A helix-borne tyrosine, touched by both antibody chains in the starting model, marks this site on the group II intron reverse transcriptase/maturase of Clostridioides difficile. All structures are predictions, and every effect on binding is computed from them rather than measured.

Target sequence: MSIPFKDKIEKFLFSNGIVKQRSDNGKLEPIHRPQLLNRTDLEIVTIYNAELRGICNYYGLASNFNKLIYFNYLMEYSCLKTLAGKHRSKVSKIRAMYKDGTG

Starting antibody Fv: VH: QVQLVQSGAEVKKPGSSVKVSCKASGGSFNDYVYSWVRQAPGQGLEWMGGITPTLDETNYAQKFQGRVTITADESTSTAYMELSSLRSEDTAVYYCARVGLWNVGDMFWGQGTLVTVSS VL: DIQMTQSPSSLSASVGDRVTITCRASQSVGSFLNWYQQKPGKAPKLLIYAASSLQSGVPSRFSGSGSGTDFTLTISSLQPEDFATYYCQQLTILTWTFGQGTKVEIK

Here is the predicted structure of the unmutated complex.
């Protein structure tokens, strides 16, 4: 993947509150999105799936969508954390409930 | 050019440990997942675990949980796999491999390290 | 855990033959599936990634298809250098699972 596509996807992730950069080591962390906590589980999953497809279509990555394992992972984990926050639960319990996740 | 260069072959006794290194060159170290895969003589490929340095996350195959430790040193661009409590059935070629976080086609394998466990 | 099952375990074919190897996942893996070629004494070589994408430098006689649980690697016209063992593999950031392999022998 070229550096421009990576940068654009990372900008999308940061600007939408999907990831943060940890202050202690500079590593990326998928995070929950508080603005979605009042939505139904179906709405949350639908929003994440639509964003994933929309970014790939916008940047002309549709034929390469399936090779973006990291983007899929960050979106899935952020979605799981949002659902965990909504349900006041842990990601492991949400993952067990929703085996096929947002991916 | 991207290369993964592994440490040399080792002969070990049962009950001991082995630590194999995998030095990466080319590309940014943090843009990849580093996995360890072994292959016993005449057998198939078996995933042991992997590390994602940018997430500071390490994952292990259940079969190896408790015996394998995978680490990474970003300053030297080197991943490590340590397997403890060695048995004769651990005799295998141990590969490191890396896959691009942003492109699974950005995949590279090390040359392999033969570890022989014999009394 | 996801299991990957390849068929057949081995096959013999002549140069020029069309060869088909199948891989079945115990649950859906979407399109996150790779195919590898491995020759004795060598590390695996990526042929196909993301189910159907041809890796750079791999001859166009290799193709992949499928999604979900059922996947196929096809060699349209077998060449002498294709004499090897082939593996399918599902992967995520967190886990990798390989099929048991398919040995292709030239008659």
């Amino acid at each position: 993947m070229s550096i421009p596509f990576k940068d654009k996807i990372e900008k999308f992730l940061f600007s939408n509150g999907i990831v943060k950069q940890r202050s202690d080591n500079g590593k990326l962390e998928p995070i929950h999105r508080p603005q979605l906590l009042n939505r139904t589980d179906l709405e949350i999953v639908t929003i994440y799936n639509a964003e994933l497809r929309g970014i790939c279509n916008y940047y002309g990555l549709a034929s390469n969508f399936n090779k973006l394992i990291y983007f899929n992972y960050l979106m899935e984990y952020s979605c799981l954390k949002t659902l965990a926050g909504k349900h006041r639960s842990k990601v492991s319990k949400i993952r067990a409930m929703y085996k096929d996740g947002t991916g | 050019q991207v290369q993964l260069v592994q440490s040399g072959a080792e002969v070990k006794k049962p009950g001991s440990s082995v630590k194999v290194s995998c030095k990466a060159s080319g590309g940014s170290f943090n843009d990849y997942v580093y996995s360890w895969v072994r292959q016993a003589p005449g057998q198939g490929l078996e995933w042991m675990g992997g590390i994602t340095p940018t997430l500071d996350e390490t994952n292990y195959a259940q079969k190896f949980q408790g015996r394998v430790t995978i680490t990474a040193d970003e300053s030297t661009s080197t991943a490590y796999m340590e397997l403890s409590s060695l048995r004769s059935e651990d005799t295998a070629v141990y590969y490191c491999a890396r896959v691009g976080l942003w492109n699974v086609g950005d995949m590279f394998w090390g040359q392999g390290t033969l570890v022989t466990v014999s009394s | 855990d996801i299991q990957m099952t390849q068929s057949p375990s081995s096959l013999s074919a002549s140069v020029g033959d069309r060869v088909t190897i199948t891989c079945r996942a115990s649950q859906s893996v979407g399109s996150f599936l790779n195919w590898y070629q491995q020759k004795p004494g060598k590390a695996p070589k990526l042929l196909i990634y993301a189910a159907s994408s041809l890796q750079s430098g791999v001859p166009s006689r290799f193709s992949g298809s499928g999604s979900g649980t059922d996947f196929t690697l096809t060699i349209s016209s077998l060449q002498p250098e294709d004499f090897a063992t082939y593996y399918c593999q599902q992967l995520t950031i967190l886990t990798w699972t390989f099929g048991q392999g398919t040995k292709v022998e030239i008659k």

Numbering runs sequentially along each chain; antibody residues are marked VH or VL, and unmarked ones are the target's. That tyrosine, Tyr70, shares an apolar patch with Ile69 and Tyr73. The site also includes polar Asn66 and Asn72, basic Lys6, Lys67 and Arg95, and a strand carrying Lys27 and Leu28. Each mutant is built on the running best, initially the starting Fv.

The first mutant swaps VH Trp102 to Leu and VL Phe32 to Leu. The tryptophan lies against Lys6, Ile9, Glu10 and Tyr70, the phenylalanine against Asn66, Ile69 and Asn72. Predicted binding places the mutant about level with the running best, which stays. Its pose is too uncertain to show whether leucines can really replace these rings.

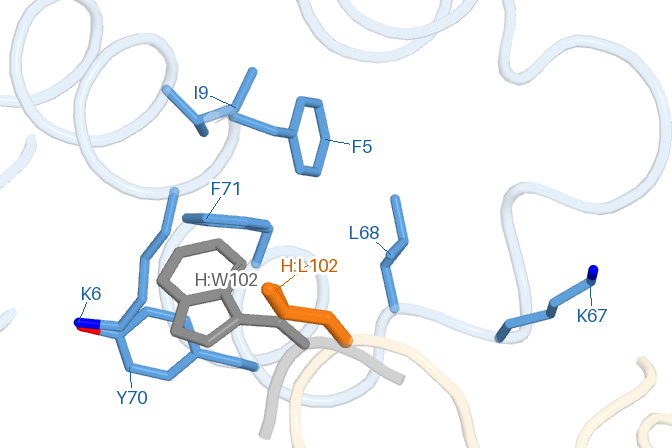
VH Trp102 to Leu near Lys6, Ile9 and Tyr70, with the old side chain gray, the new one orange and target residues blue. Throughout, dashed lines are the polar contacts of just the one model drawn; the discussion ignores those that don't recur across predictions.

The next mutant combines VH Leu101 to Arg, VH Trp102 to Phe and VL Phe32 to Trp. Besides resizing the same rings, it replaces a CDR-H3 leucine that rests on Tyr70 and shares a backbone hydrogen bond with it. The binder ends up binding worse in the prediction. No reliable pose emerges, though a charge may be unwelcome beside Tyr70.

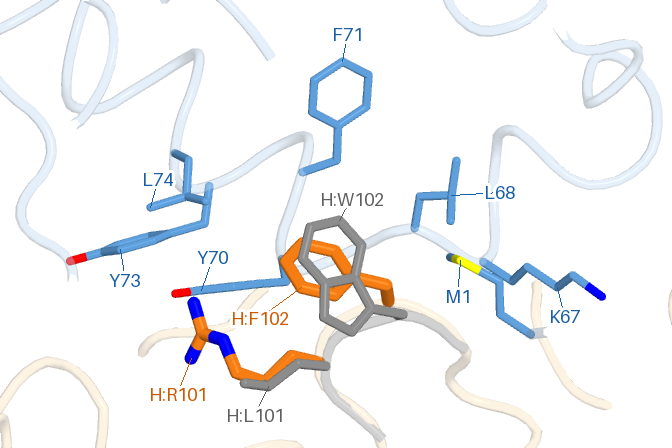
VH Trp102 to Phe and VH Leu101 to Arg, overlaid on the earlier pose near Tyr70, Phe71 and Tyr73.

VH Gly100 to Pro, VH Leu101 to Val and VL Ile93 to Leu come together. The glycine grazes Ile69, the leucine meets Tyr70, and the isoleucine spans Ile69, Tyr70 and Tyr73. One would expect this mutant to bind more weakly. Its placement is uncertain; since all the swaps are apolar, shape or loop geometry may be the problem.

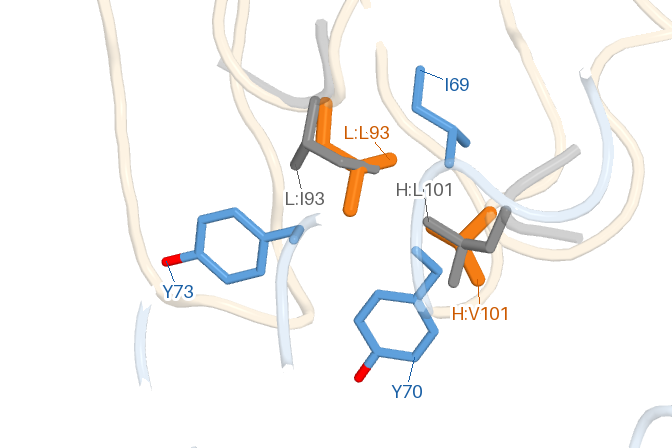
VL Ile93 to Leu and VH Leu101 to Val beside Ile69, Tyr70 and Tyr73.

VH Asn103 to Asp alters a residue brushing Met1 and Lys67, while VL Leu94 to Arg alters one lying on Tyr73. Predicted affinity rises above the running best, and both swaps are carried forward. VL Arg94 keeps Tyr73 and reaches Arg95, VH Asp103 just grazes Lys67, and VH Leu55 gains Leu28. Broader packing may outweigh repulsion between the arginines, and the acid may suit the nearby lysine.

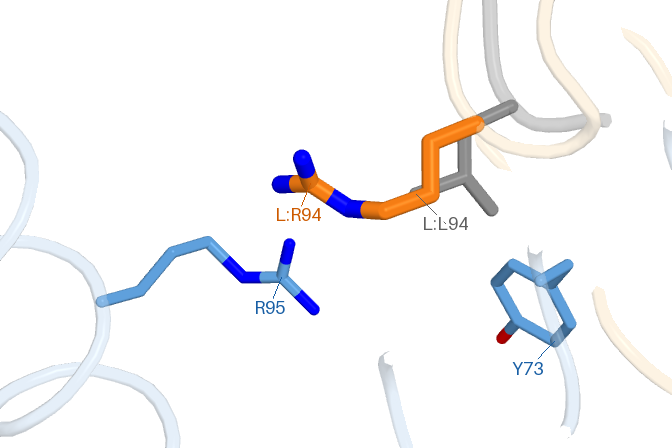
VL Leu94 to Arg beside Tyr73 and Arg95.

Next come VH Thr54 to Gln, VL Phe32 to Tyr and VL Ser53 to Asp. The threonine touches Tyr70 and pairs its backbone with Leu28, the phenylalanine covers Asn66, Ile69 and Asn72, and the serine has no lasting contact. Under these swaps, modelled binding is better, and all are kept. VH Gln54 retains the backbone bond but leaves Tyr70, VL Tyr32 hydrogen-bonds to Asn72, and VL Asp53 approaches Lys67. The added hydroxyl and negative charge plausibly complement this polar edge.

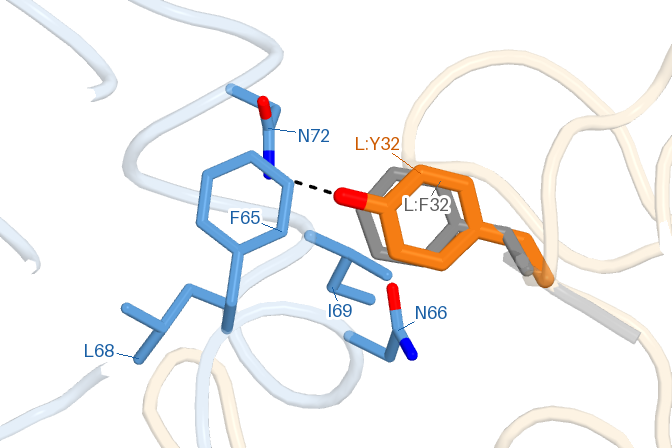
VL Phe32 to Tyr near Asn66, Ile69 and Asn72.

Another mutant carries VH Leu55 to Pro, VH Glu57 to Asp and VL Ser31 to Gly. The leucine bridges Leu28, Tyr70 and Tyr73, the glutamate hydrogen-bonds to Tyr73, and the serine touches Asn66. These swaps likely make a far looser binder. VH Pro55 now meets Asn25 and Lys27, VH Asp57 pairs with Lys27, and VL Gly31 skims Asn66. CDR-H2 appears displaced from the tyrosines, and its backbone bond to Leu28 is lost.

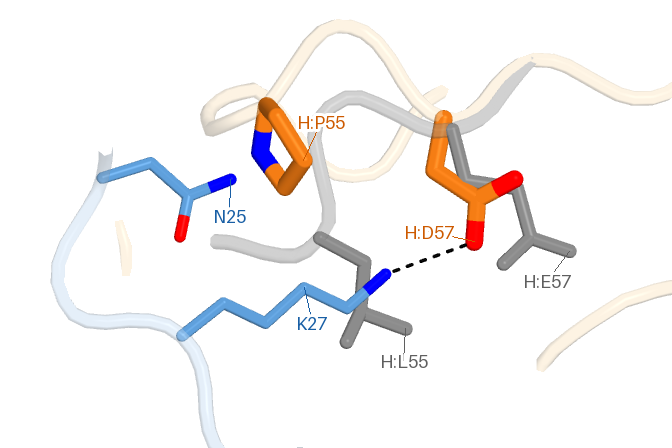
VH Leu55 to Pro and VH Glu57 to Asp near Asn25 and Lys27, with the old binder overlaid on the new pose.

VH Gln54 to Thr, VL Tyr32 to Phe and VL Arg94 to Leu restore starting residues at positions contacting, respectively, Leu28; Asn66, Ile69 and Asn72; and Tyr73 and Arg95. The prediction places this mutant far below the running best. VH Thr54 regains Tyr70, but the hydrogen bonds to Leu28 and Asn72 vanish, as does the Arg95 contact. The retained VH Asp103 and VL Asp53 seem insufficient by themselves.

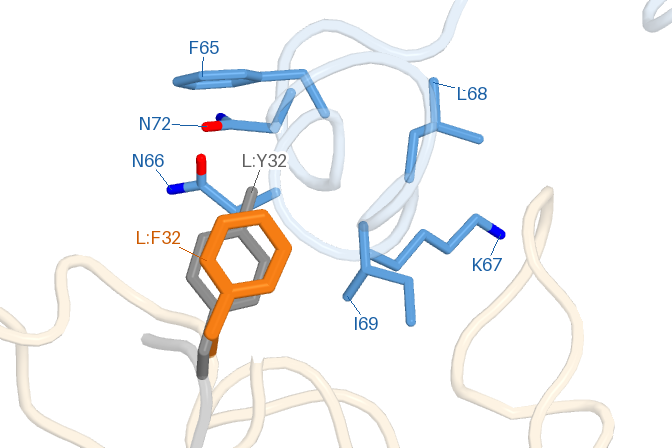
VL Tyr32 to Phe beside Asn66, Ile69 and Asn72.

VH Glu57 to Asp, VH Leu101 to Tyr and VL Ser31 to Gly change residues touching Tyr73, Tyr70 and Asn66, respectively. As modelled, the binder ends up binding far worse. The pose is unreliable, but a shorter acid might miss Tyr73, and a ring might crowd Tyr70.

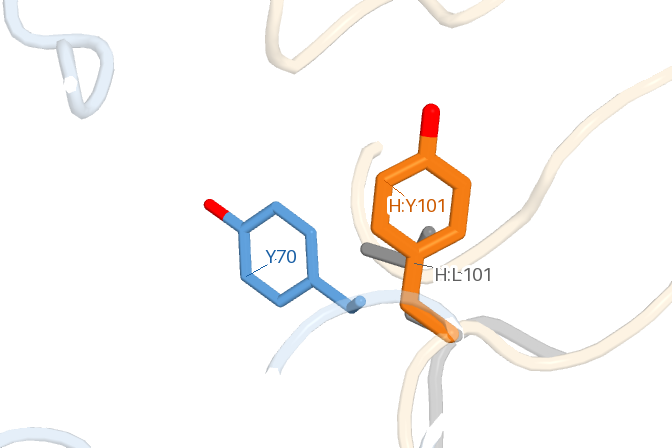
VH Leu101 to Tyr beside Tyr70.

VH Leu55 to Pro, VH Leu101 to Tyr and VL Leu91 to Ile replace leucines on the apolar patch, the VH pair sharing Tyr70 and the VL residue touching Ile69. One would expect much weaker binding. No trustworthy pose results, perhaps because so much central packing is reshaped at once.

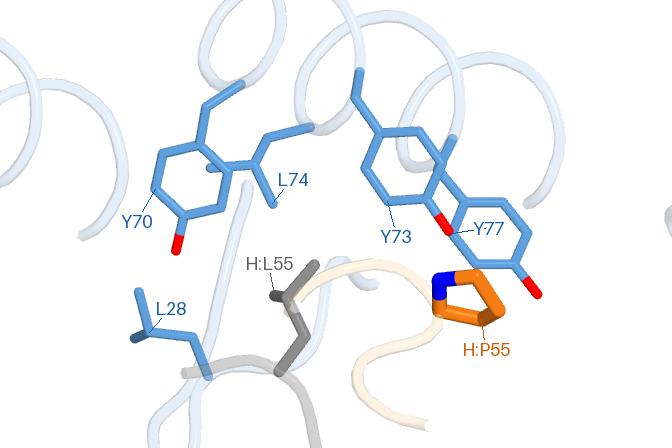
VH Leu55 to Pro, overlaid on the earlier pose near Leu28, Tyr70 and Tyr73.

VH Leu101 to Ile, VL Tyr32 to Gly and VL Arg94 to Pro alter the partners of Tyr70, of Asn66, Ile69 and Asn72, and of Tyr73 and Arg95. Affinity probably sinks far below the running best. The new contacts cannot be read, but losing large VL side chains could leave much of the helix uncovered.

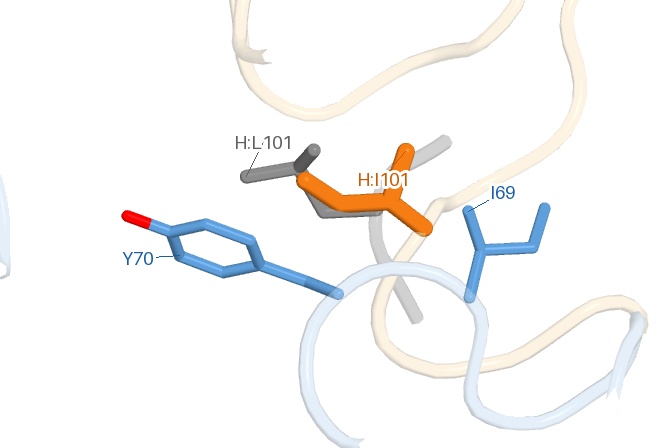
VH Leu101 to Ile near Ile69 and Tyr70.

VH Glu57 to Asp and VH Leu101 to Tyr now appear as a pair, at the contacts with Tyr73 and Tyr70. Computed binding is far worse, with no dependable pose. The pair therefore suffices for a large loss without VL Gly31.

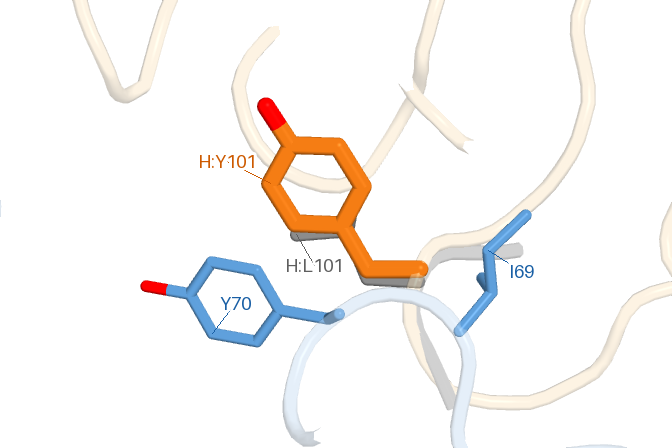
VH Leu101 to Tyr near Ile69 and Tyr70.

The following mutant has VH Asp31 to Arg, VL Ser31 to Arg and VL Arg94 to Lys. The aspartate forms a salt bridge with Lys6, the serine touches Asn66, and the arginine meets Tyr73 and Arg95. These swaps likely loosen binding greatly. VH Arg31 only grazes Lys6, VL Arg31 stays on Asn66, and VL Lys94 trades Arg95 for a hydrogen bond to Tyr77. CDR-H2 also loses Leu28. Extra positive charge probably suits this lysine-rich site poorly.

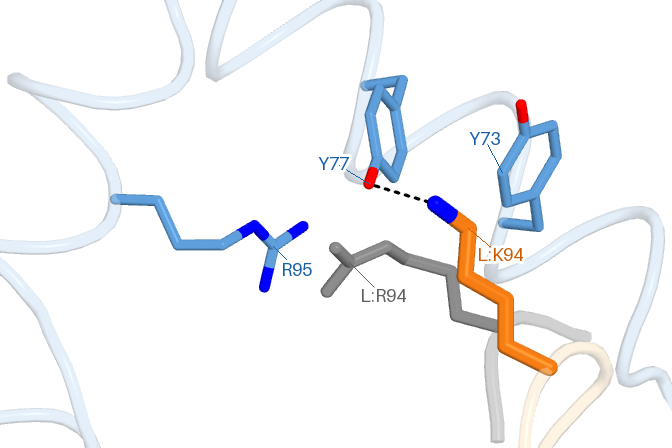
VL Arg94 to Lys among Tyr73, Tyr77 and Arg95.

VL Tyr32 to Phe and VL Arg94 to Leu remove the groups reaching Asn72 and Arg95, this time with VH Gln54 in place. The prediction puts the mutant far below the running best. Although its pose is uncertain, the loss suggests that at least one of these VL side chains matters.

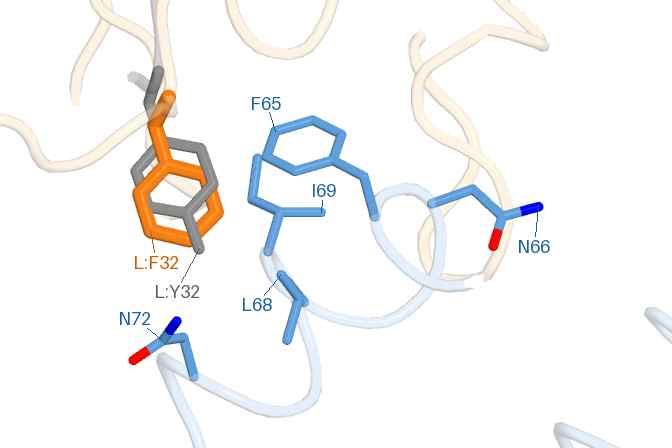
VL Tyr32 to Phe near Asn66, Ile69 and Asn72.

VH Gly100 to His and VL Ser31 to Gly change a residue grazing Ile69 and one resting on Asn66. The binder ends up with better predicted binding and becomes the running best. VH His100 has no persistent target contact, and VL Gly31 only skims Asn66, so contacts do not explain the gain. An effect on loop conformation is possible.

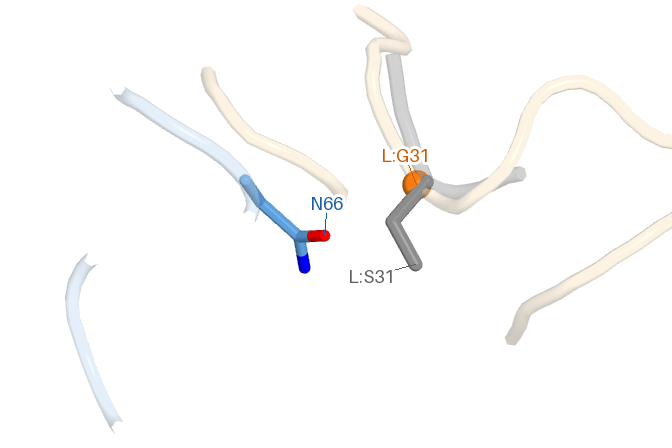
VL Ser31 to Gly beside Asn66.

VH Pro53 to Gln, VH Glu57 to Met and VL Tyr32 to Gln replace residues that hydrogen-bond to Lys27, Tyr73 and Asn72, respectively. One would expect far weaker binding. VH Gln53 keeps the backbone bond to Lys27, but VH Met57 touches Tyr73 without bonding, and VL Gln32 retains only Asn66. CDR-H2 again leaves Leu28. Glutamine seems a poor substitute for a ring that both packs and bonds.

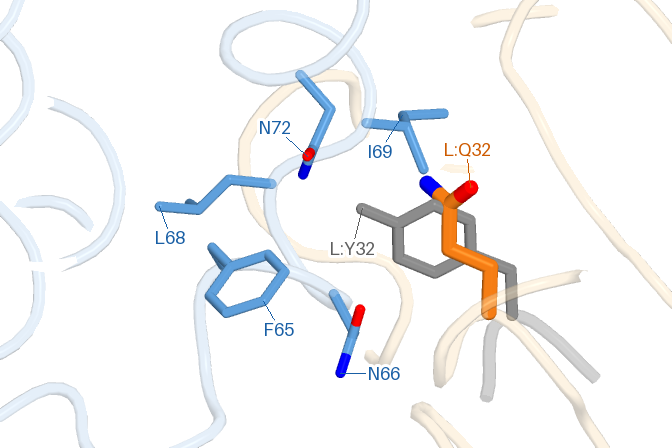
VL Tyr32 to Gln near Asn66, Ile69 and Asn72.

VH Leu55 to Pro and VH Leu101 to Tyr replace the leucines that share Tyr70, the former also touching Leu28 and Tyr73. Affinity probably drops far below the running best. No pose is convincing, which would fit disrupted packing around Tyr70.

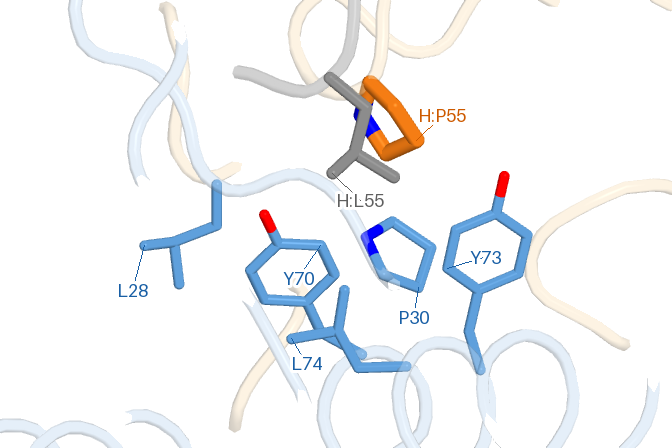
VH Leu55 to Pro near Leu28, Tyr70 and Tyr73.

VH Pro53 to Leu and VH Glu57 to Asp alter the CDR-H2 partners of Lys27 and Tyr73. Modelled binding is far worse. VH Leu53 keeps its backbone bond, but VH Asp57 has no lasting contact, and VL loses some packing on Ile69 and Arg95. Aspartate is plausibly too short to reach Tyr73.

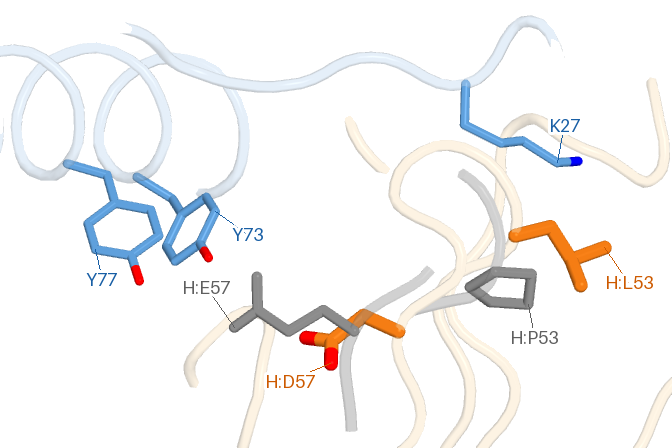
VH Pro53 to Leu and VH Glu57 to Asp near Lys27, Tyr73 and Tyr77.

VH Leu55 to Pro, VH Leu101 to Tyr and VL Leu91 to Ile return on the newer background, at leucines covering Leu28, Ile69, Tyr70 and Tyr73. They likely make a far looser binder. The pose is again uncertain, and VL Ile91 does not rescue the VH pair.

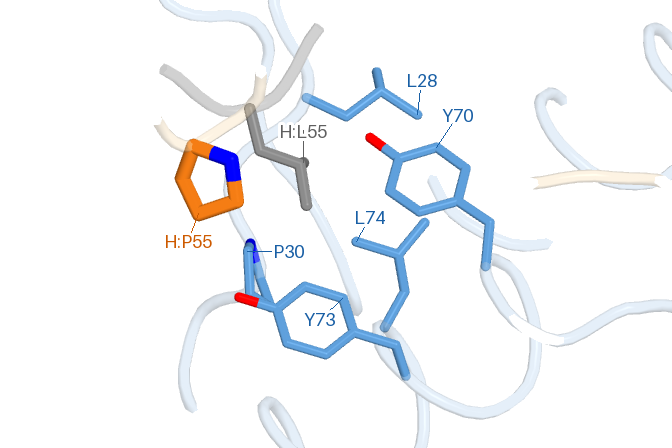
VH Leu55 to Pro beside Leu28, Tyr70 and Tyr73.

The overall best carries VH Gln54, His100 and Asp103 with VL Gly31, Tyr32, Asp53 and Arg94. It is predicted to bind far better than the starting Fv, with moderate confidence in the interface.

Final Fv: VH: QVQLVQSGAEVKKPGSSVKVSCKASGGSFNDYVYSWVRQAPGQGLEWMGGITPQLDETNYAQKFQGRVTITADESTSTAYMELSSLRSEDTAVYYCARVHLWDVGDMFWGQGTLVTVSS VL: DIQMTQSPSSLSASVGDRVTITCRASQSVGGYLNWYQQKPGKAPKLLIYAASDLQSGVPSRFSGSGSGTDFTLTISSLQPEDFATYYCQQLTIRTWTFGQGTKVEIK

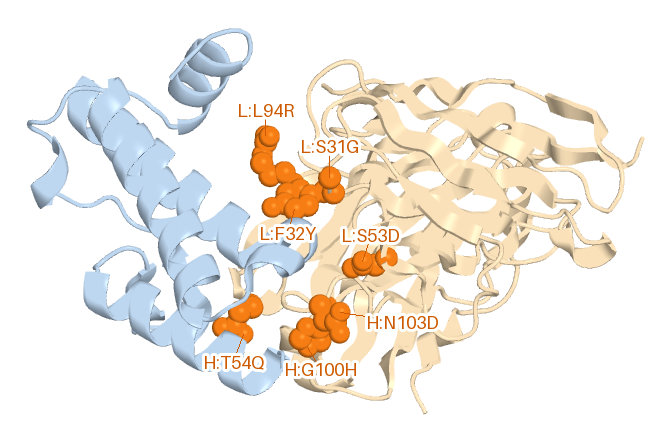
The final complex, with the target pale blue, the binder pale orange and side chains differing from the start as orange spheres.

No swap is tested alone, so preferences at single positions remain inferences. The predictions favor apolar cover for Ile69, Tyr70 and Tyr73, supplied by VH Leu55, Leu101, Trp102 and Val104 with VL Leu91 and Ile93. Around this core they favor hydrogen bonds from VL Tyr32 to Asn72, from VH Glu57 to Tyr73, and from the CDR-H2 backbone to the Lys27–Leu28 strand. Acids suit the lysines: in the final model VH Asp31 pairs with Lys6, VH Glu74 with Lys27 and VL Asp53 with Lys67. Arginine is favored at VL 94, on Tyr73, despite nearby Arg95.

The predictions disfavor combinations that put proline at VH 55, shorten the acid or remove the charge at VH 57, replace VH Leu101, strip VL Tyr32 of its ring or hydroxyl, or turn a positive charge toward Lys6.